# Fitting a nanobody to ferric uptake regulation protein

A lysine stands on a helix near the start of ferric uptake regulation protein, our target, with nonpolar side chains and a polar loop nearby. The structures and outcomes we discuss are all computational predictions, assessed at the interface rather than measured.

Target: MASKLELICQAANIKMTPQRKVIAEVISNSSDHPDVEEIYKRANLIDPNISLATVYRTVSLLELHNLLKKLEIGDGKARYEANYSNARHHHHLIDVDSGEILEFADEELEQLKEKIAKKLGYELTDHRLELYGKKIKPE

Starting nanobody: QVQLQESGGGLVQAGGSLRLSCAASGSSVSDNVMTWYRQAPGKQREWVATMLWDGSTIYASSVEGRFTLSRDNAKNTVYLQMNSLKPEDTAVYYCNLLRDDRKYWGQGTQVTVSS

Modelled complex:
């Protein structure tokens, strides 16, 4: 069964070699926003002939076609997810200690962003929001 | 048998808006991958935007922020709202349905954006 990202790549007329299919499947099935090295490790376990260079080229190709969203979290490594748009925007909270990325959505936040833009005399057309934090200890 | 019928094309000035419709029969738009393509004279067909069965959408960079996909499942129809149109958006727009590795095409609808 083809991954969601593979199906989108087919729609975008990207030639899907066997190695590109594996890389797309890894990205599509990853919820932890892997960087290129993590994508490579996972893809290489499935197909040992996949090189790091192939992963870099594939990620770059998908980003060029606007199929991947690049997340920059301040540790010098870009992370990736499929570039979906939907009615409910999601945002990311980055754990500054572990690098774990948590997804969240909040309707009041979305309304507040639009309200602020309108107050300044603008229609909001886009935004980028990342939160950074540390886990709160139970005690 | 899957059939697609596009409508809503026309002539519009730059900066204007159009909404294209793709009415499907023989298969549900909510069960399939729905894609819009466009083709200008003398050019290869260009991917515009895709909606997956779960409603997720993805756009080509040339249209992101200006074009919006939506659907009405009761009417079995997908819409492409095109805002802030530019002369380079001039093309025949085709709706496509992907089911079981087969692509089904509509007849196309002409969009012309004058400068």
């Amino acid at each position: 069964m083809a991954s969601k990202l593979e199906l989108i790549c087919q729609a975008a007329n990207i030639k899907m070699t066997p190695q590109r299919k594996v890389i797309a499947e890894v990205i599509s099935n990853s919820s932890d926003h892997p960087d290129v090295e993590e994508i490579y490790k996972r893809a290489n376990l499935i197909d040992p002939n996949i090189s790091l260079a192939t992963v870099y080229r594939t990620v770059s190709l998908l980003e060029l076609h606007n199929l991947l969203k690049k997340l920059e979290i301040g540790d010098g490594k870009a992370r990736y997810e499929a570039n979906y748009s939907n009615a409910r925007h999601h945002h990311h909270l980055i754990d500054v200690d572990s690098g774990e990325i948590l997804e969240f959505a909040d309707e009041e936040l979305e309304q507040l962003k639009e309200k602020i833009a309108k107050k300044l005399g603008y229609e909001l057309t886009d935004h980028r929001l990342e939160l950074y934090g540390k886990k709160i200890k139970p005690e | 048998q899957v059939q697609l019928q596009e409508s809503g094309g026309g002539l519009v000035q730059a900066g204007g808006s159009l909404r294209l419709s793709c009415a499907a029969s023989g298969s549900s738009v909510s069960d399939n991958v729905m894609t819009w393509y466009r083709q200008a004279p003398g050019k290869q067909r260009e991917w515009v935007a895709t909606m997956l069965w779960d409603g997720s959408t993805i756009y080509a960079s040339s249209v992101e922020g200006r074009f919006t996909l939506s659907r009405d499942n009761a009417k079995n129809t997908v819409y492409l709202q095109m805002n802030s149109l530019k002369p380079e958006d001039t093309a025949v727009y085709y709706c496509n349905l992907l089911r079981d590795d087969r692509k089904y095409w509509g007849q196309g609808t002409q969009v012309t954006v004058s400068s």

Numbering runs sequentially along each chain, not by an antibody scheme. Every substitution is in the nanobody, and each mutant is built from and compared with the working design, our best so far.

## Ile58His

Problem: Which better describes Ile58His: a stronger predicted binder than the working design, or a weaker one?

Solution: A far weaker one. Ile58, in CDR2, rests against target Ile8, Leu67 and Asn83, whereas the mutant has no reliable pose. A polar ring probably fits this largely nonpolar patch poorly.

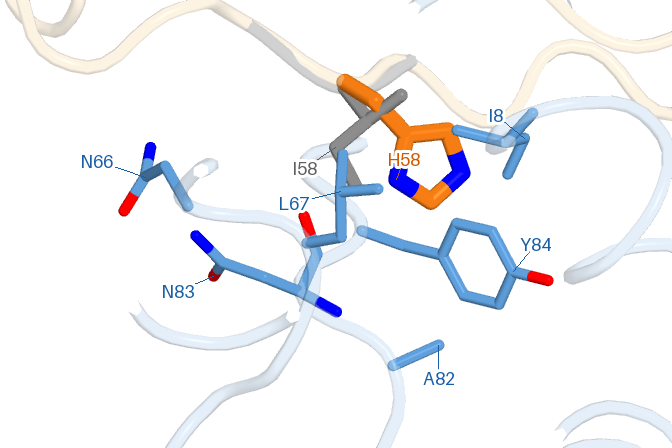
Ile58His overlaid on the earlier pose near target Ile8, Leu67 and Asn83, with the old side chain gray, the new orange and target residues blue. The close-ups each come from a single predicted structure, whose polar contacts are dashed; some don't hold up in repeat predictions, and the text doesn't count them.

## Thr35Leu

Problem: Would you expect Thr35Leu to destabilise the complex?

Solution: Yes, it is likely much destabilised. Thr35, in CDR1, touches target Ala11. With leucine no convincing pose emerges, perhaps for lack of room.

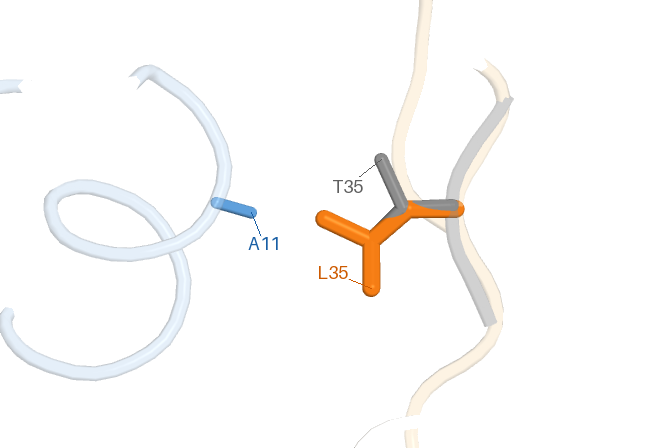
Thr35Leu overlaid on the earlier pose beside target Ala11.

## Leu98Arg

Problem: Is Leu98Arg predicted to bind more strongly?

Solution: Yes, it appears to. Leu98, in CDR3, only grazes target Leu7 and Gln10, while arginine hydrogen-bonds to Gln10. Elsewhere, binder Glu64 gains a bond to target Asn83 and binder Thr35 loses its contact, so the cause may not be purely local. Arg98 joins the working design.

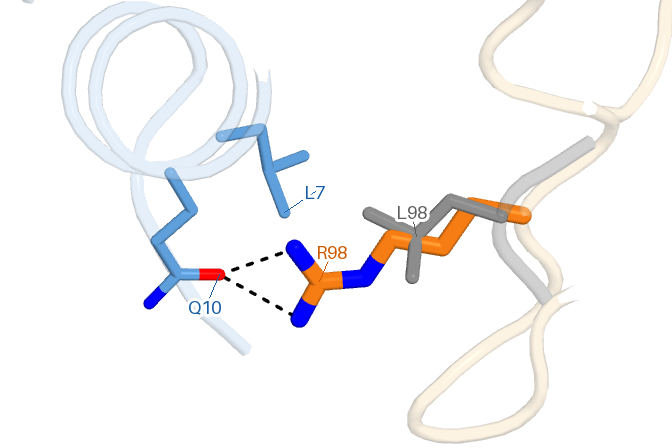
Leu98Arg beside target Leu7 and Gln10.

## Ile58Asn

Problem: Should we expect Ile58Asn to leave binding intact, or change it?

Solution: Expect a large change for the worse. Asparagine still touches target Ile8 and bonds to the Asn83 backbone, but leaves Leu67, and the pose shifts. The new bond seemingly cannot pay for a polar group here.

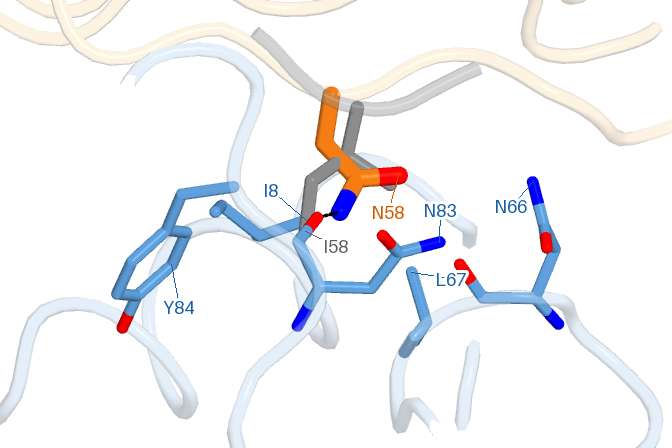
Ile58Asn among target Ile8, Leu67 and Asn83.

## Thr50Asp and Tyr59Trp

Problem: Does Thr50Asp with Tyr59Trp favour or disfavour predicted binding?

Solution: The pair strongly disfavours it. In the working design's CDR2, Thr50 skims target Ile8 and Ala11, while Tyr59 touches target Ser85 and bonds through its backbone to Asn66. The mutant cannot be placed confidently. Buried charge or added bulk could be responsible.

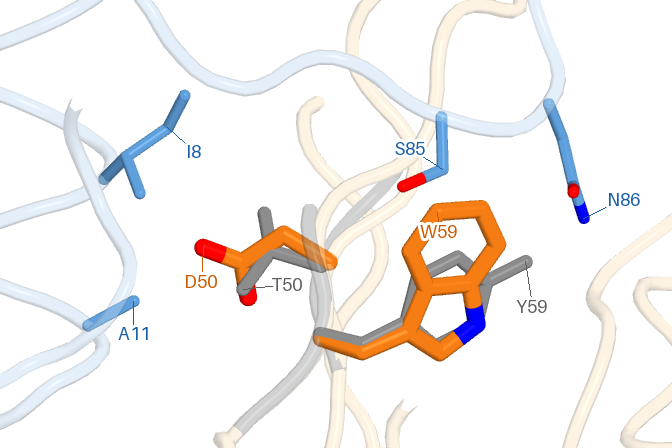
Thr50Asp and Tyr59Trp overlaid on the earlier pose near target Ile8, Ala11 and Ser85.

## Arg98Gly

Problem: After Arg98Gly, how well is the nanobody expected to bind?

Solution: Probably less well than before. The bonds from Arg98 to target Gln10 and from binder Glu64 to target Asn83 disappear. Glycine makes no lasting contact and may also loosen CDR3.

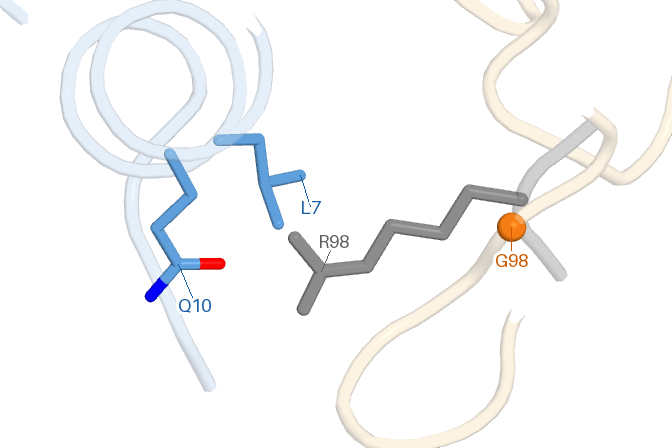
Arg98Gly beside target Leu7 and Gln10.

## Ile58Ala

Problem: Is Ile58Ala better described as a stronger or a weaker predicted binder?

Solution: A stronger one. Alanine keeps only target Ile8, dropping Leu67 and Asn83, but binder Trp47 now reaches Ile8 and binder Thr50 meets target Ala11. A small nonpolar side chain may let its neighbours settle against the helix. We carry Ala58 forward.

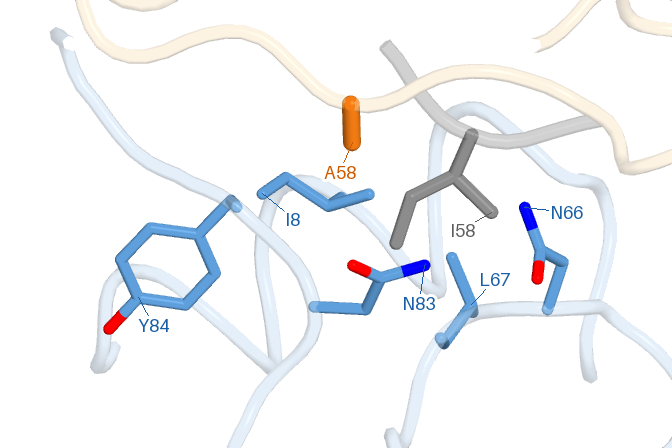
Ile58Ala among target Ile8, Leu67 and Asn83.

## Asp54Ile

Problem: Would you expect Asp54Ile to destabilise the complex?

Solution: Yes, likely severely. Asp54, in CDR2, forms a salt bridge with target Lys4. Isoleucine offers no opposing charge, which may explain why no dependable pose is found.

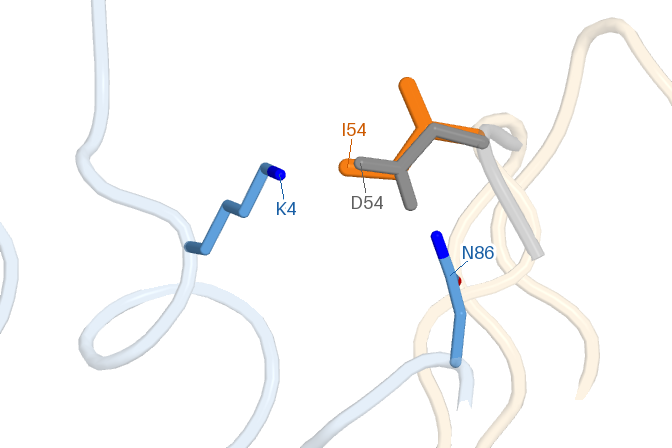
Asp54Ile overlaid on the earlier pose near target Lys4 and Asn86.

## Leu52Arg

Problem: Is Leu52Arg predicted to bind more strongly?

Solution: No, it appears to bind far more weakly. Leu52, in CDR2, lies against target Lys4 and Ile8; with arginine the pose is uncertain. A positive charge probably suits neither the lysine nor its nonpolar neighbour.

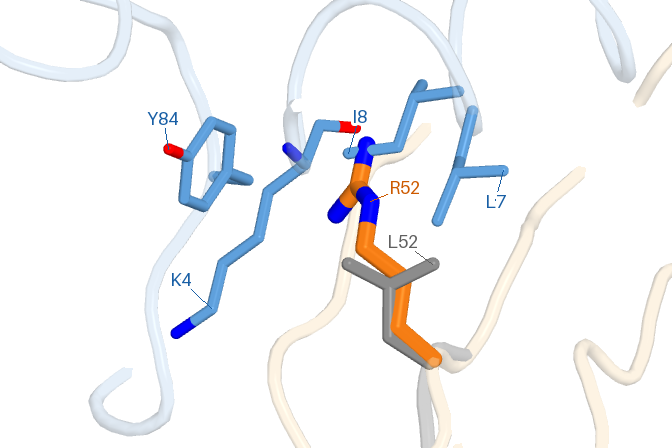
Leu52Arg overlaid on the earlier pose near target Lys4 and Ile8.

## Arg98Thr

Problem: Should we expect Arg98Thr to leave binding intact, or change it?

Solution: Expect it to stay about intact. Threonine loses the bond to target Gln10 and makes no steady contact, so that bond seems dispensable here. The contacts do not explain why threonine is tolerated when glycine was not. Arg98 stays.

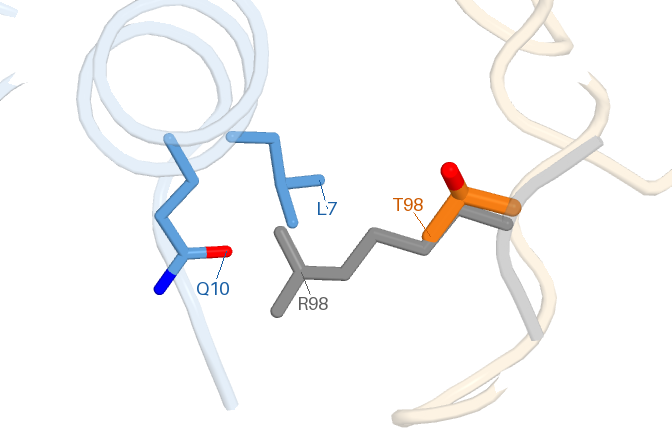
Arg98Thr beside target Leu7 and Gln10.

## Asp54His

Problem: Does Asp54His favour or disfavour predicted binding?

Solution: It strongly disfavours it. The salt bridge to target Lys4 gives way to a glancing contact with Asn86. The pose moves, and binder Tyr37 and Trp47 lose packing on target Ala11 and Ile8, respectively. As with isoleucine, the missing negative charge is the likely cause.

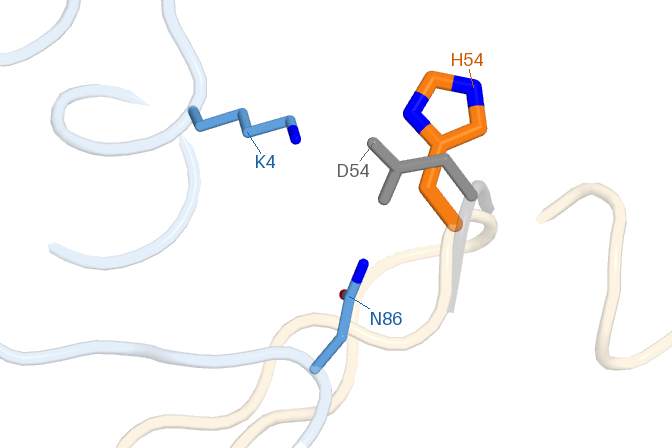
Asp54His near target Lys4 and Asn86.

## Gly55Tyr and Ser56Asp

Problem: After Gly55Tyr with Ser56Asp, how well is the nanobody expected to bind?

Solution: Probably better than before. In CDR2, Gly55 hardly reaches the target loop; tyrosine lies against target Ala87 and Arg88 and bonds backbone to backbone with Ala87. Ser56 offers a backbone bond to target Asn86; aspartate bonds to Asn86 too, touches Tyr84 and adds a second salt bridge to Lys4. Binder Asp54 also gains a backbone bond to Asn86. We cannot divide the credit, and both substitutions enter the working design.

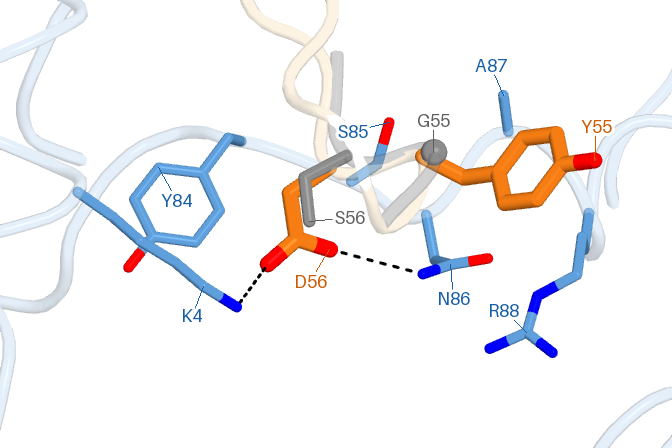
Gly55Tyr and Ser56Asp near target Lys4, Asn86, Ala87 and Arg88, with the old binder overlaid on the new pose.

## Thr57His

Problem: Would you call Thr57His a stronger or a weaker predicted binder?

Solution: A weaker one. Histidine keeps this CDR2 position's backbone pairing with target Ser85 and adds contacts with Ser85 and Asn86. However, binder Tyr55 and Asp56 lose their bonds to target Ala87 and Asn86, suggesting that the ring disturbs the fit between the loops.

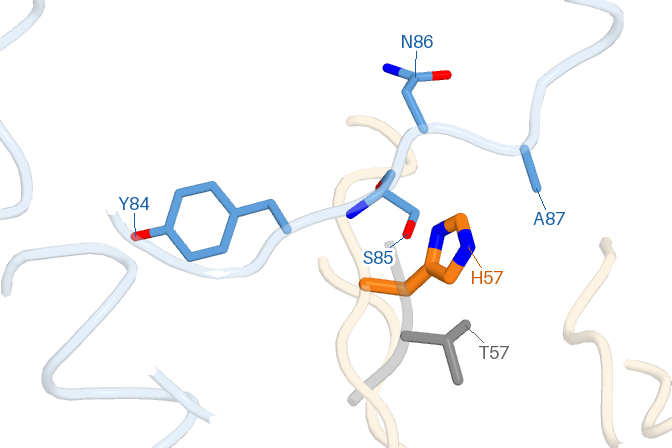
Thr57His beside target Ser85, Asn86 and Ala87.

## Tyr55Trp

Problem: Would you expect Tyr55Trp to destabilise the complex?

Solution: No, stability likely stays about the same. Tryptophan reproduces tyrosine's backbone bond to target Ala87 and its packing on Ala87 and Arg88. The larger ring apparently adds nothing, and Tyr55 remains.

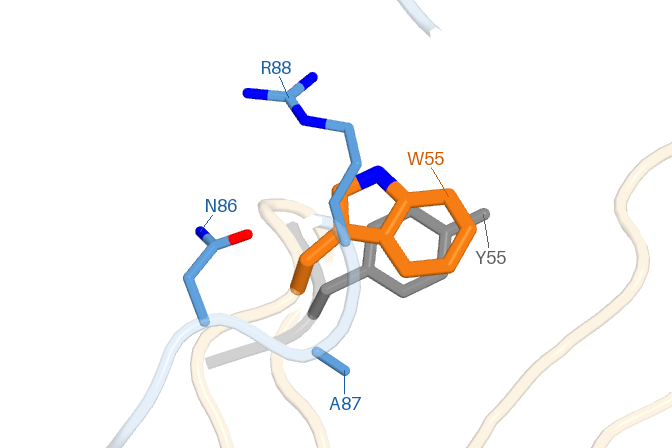
Tyr55Trp beside target Ala87 and Arg88.

## Thr50Val and Leu52Ile

Problem: Is the Thr50Val, Leu52Ile mutant predicted to bind more strongly?

Solution: No, it appears to bind more weakly. Valine keeps target Ala11 and adds Ile8, but isoleucine loses Ile8 and touches only Lys4. Binder Tyr37 also stops packing on Ala11. Shape seems to matter as well as hydrophobicity, though either substitution could be responsible.

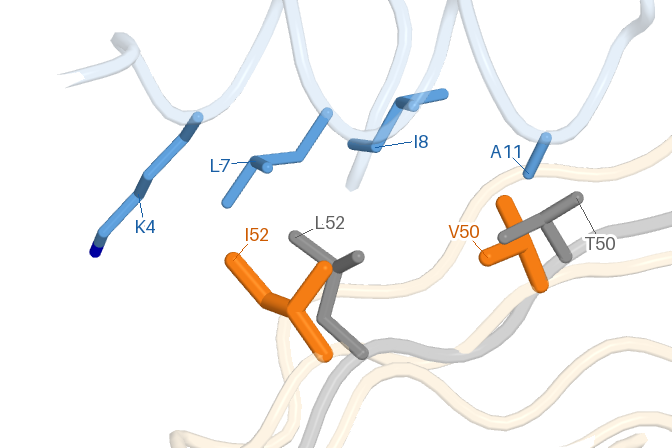
Thr50Val and Leu52Ile near target Lys4, Ile8 and Ala11.

## Asp56Trp and Thr57Tyr

Problem: Should we expect Asp56Trp with Thr57Tyr to leave binding intact, or change it?

Solution: Expect it to become much worse. Tryptophan touches target Lys4 and Tyr84 but forfeits the salt bridge and the Asn86 bond. Tyr57 keeps the backbone pairing with target Ser85, yet binder Asp54 and Tyr55 lose their backbone bonds to that loop. Lost charge and added bulk may both contribute.

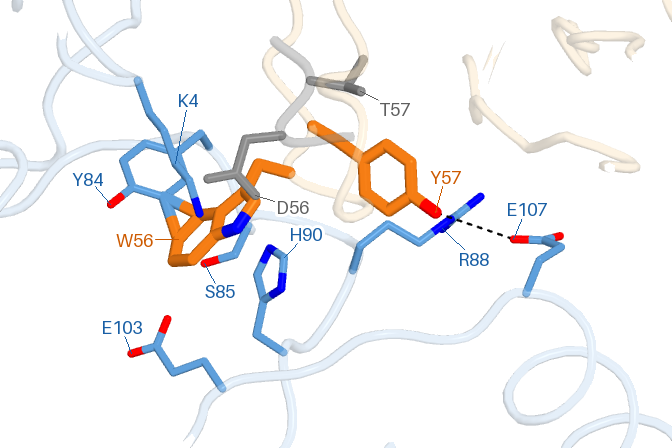
Asp56Trp and Thr57Tyr near target Lys4, Tyr84, Ser85 and Arg88.

## Tyr55Phe

Problem: Does Tyr55Phe favour or disfavour predicted binding?

Solution: Neither. Phenylalanine merely brushes target Ser85, Asn86 and Ala87, without tyrosine's backbone bond or Arg88 contact. Those interactions and the hydroxyl therefore seem optional. We keep Tyr55.

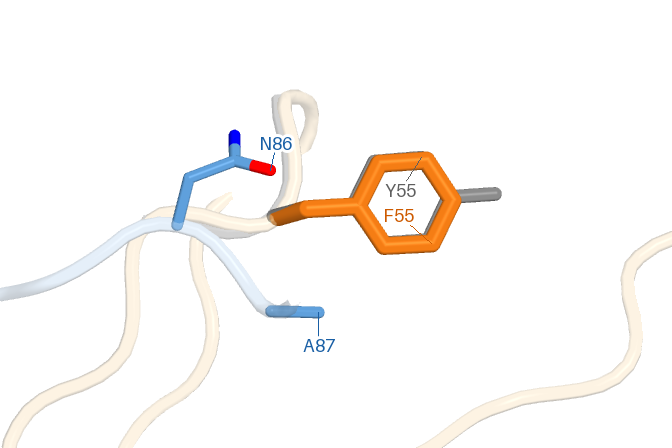
Tyr55Phe near target Asn86 and Ala87, with the old binder overlaid on the new pose.

## Tyr55Gly and Ala58Val

Problem: After Tyr55Gly with Ala58Val, how well is the nanobody expected to bind?

Solution: Probably less well than before. Glycine gives up target Ala87 and Arg88, while valine keeps Ile8 and adds Tyr84. Binder Thr50 loses target Ala11, and binder Asp54 its bond to target Asn86. Either the missing ring or renewed bulk at position 58 could explain the decline.

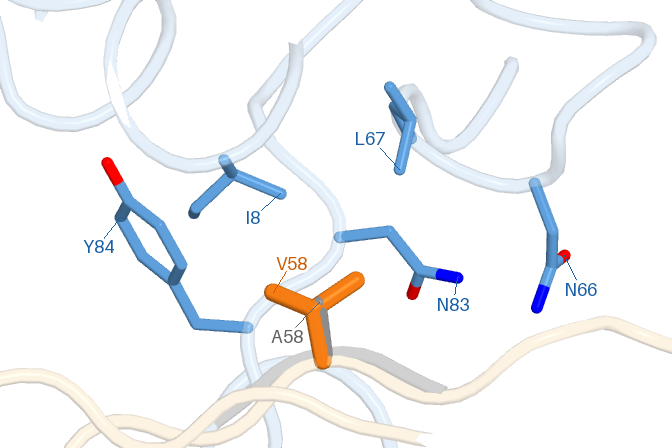
Ala58Val near target Ile8, Leu67 and Tyr84, with the old binder overlaid on the new pose.

## What the target asks of a binder

The best design carries Gly55Tyr, Ser56Asp, Ile58Ala and Leu98Arg. It is predicted to bind far better than the starting nanobody, with a confidently modelled interface.

Its sequence: QVQLQESGGGLVQAGGSLRLSCAASGSSVSDNVMTWYRQAPGKQREWVATMLWDYDTAYASSVEGRFTLSRDNAKNTVYLQMNSLKPEDTAVYYCNLRRDDRKYWGQGTQVTVSS

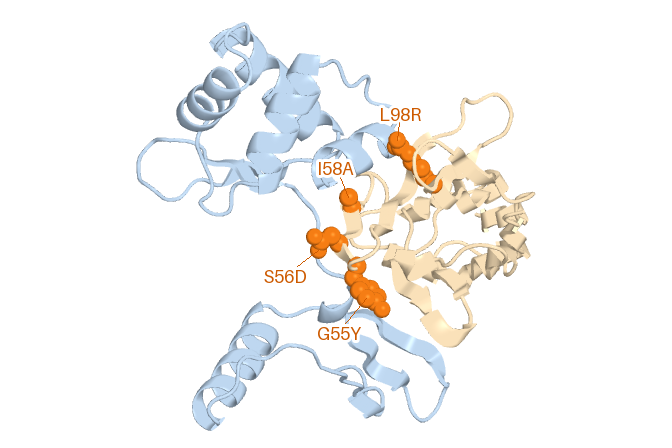
The whole complex, with the target pale blue, the binder pale orange and side chains that differ from the start as orange spheres.

The predictions favour negative charge around target Lys4, supplied by binder Asp54 and Asp56. Against target Leu7, Ile8, Ala11 and Leu67, they favour a close-fitting surface of binder Tyr37, Trp47, Thr50, Leu52 and Trp53, with a small nonpolar residue at 58.

Along the target loop from Tyr84 to Arg88, they favour CDR2 backbone hydrogen bonds, a compact Thr57 and any of the three aromatic residues tried at 55. Binder Tyr59, Ser61 and Glu64 meet target Asn66, while position 98 accepts arginine or threonine.

They argue against removing the charge at binder position 54, and against arginine at 52, histidine or asparagine at 58, leucine at 35, a ring at 57 and glycine at 98.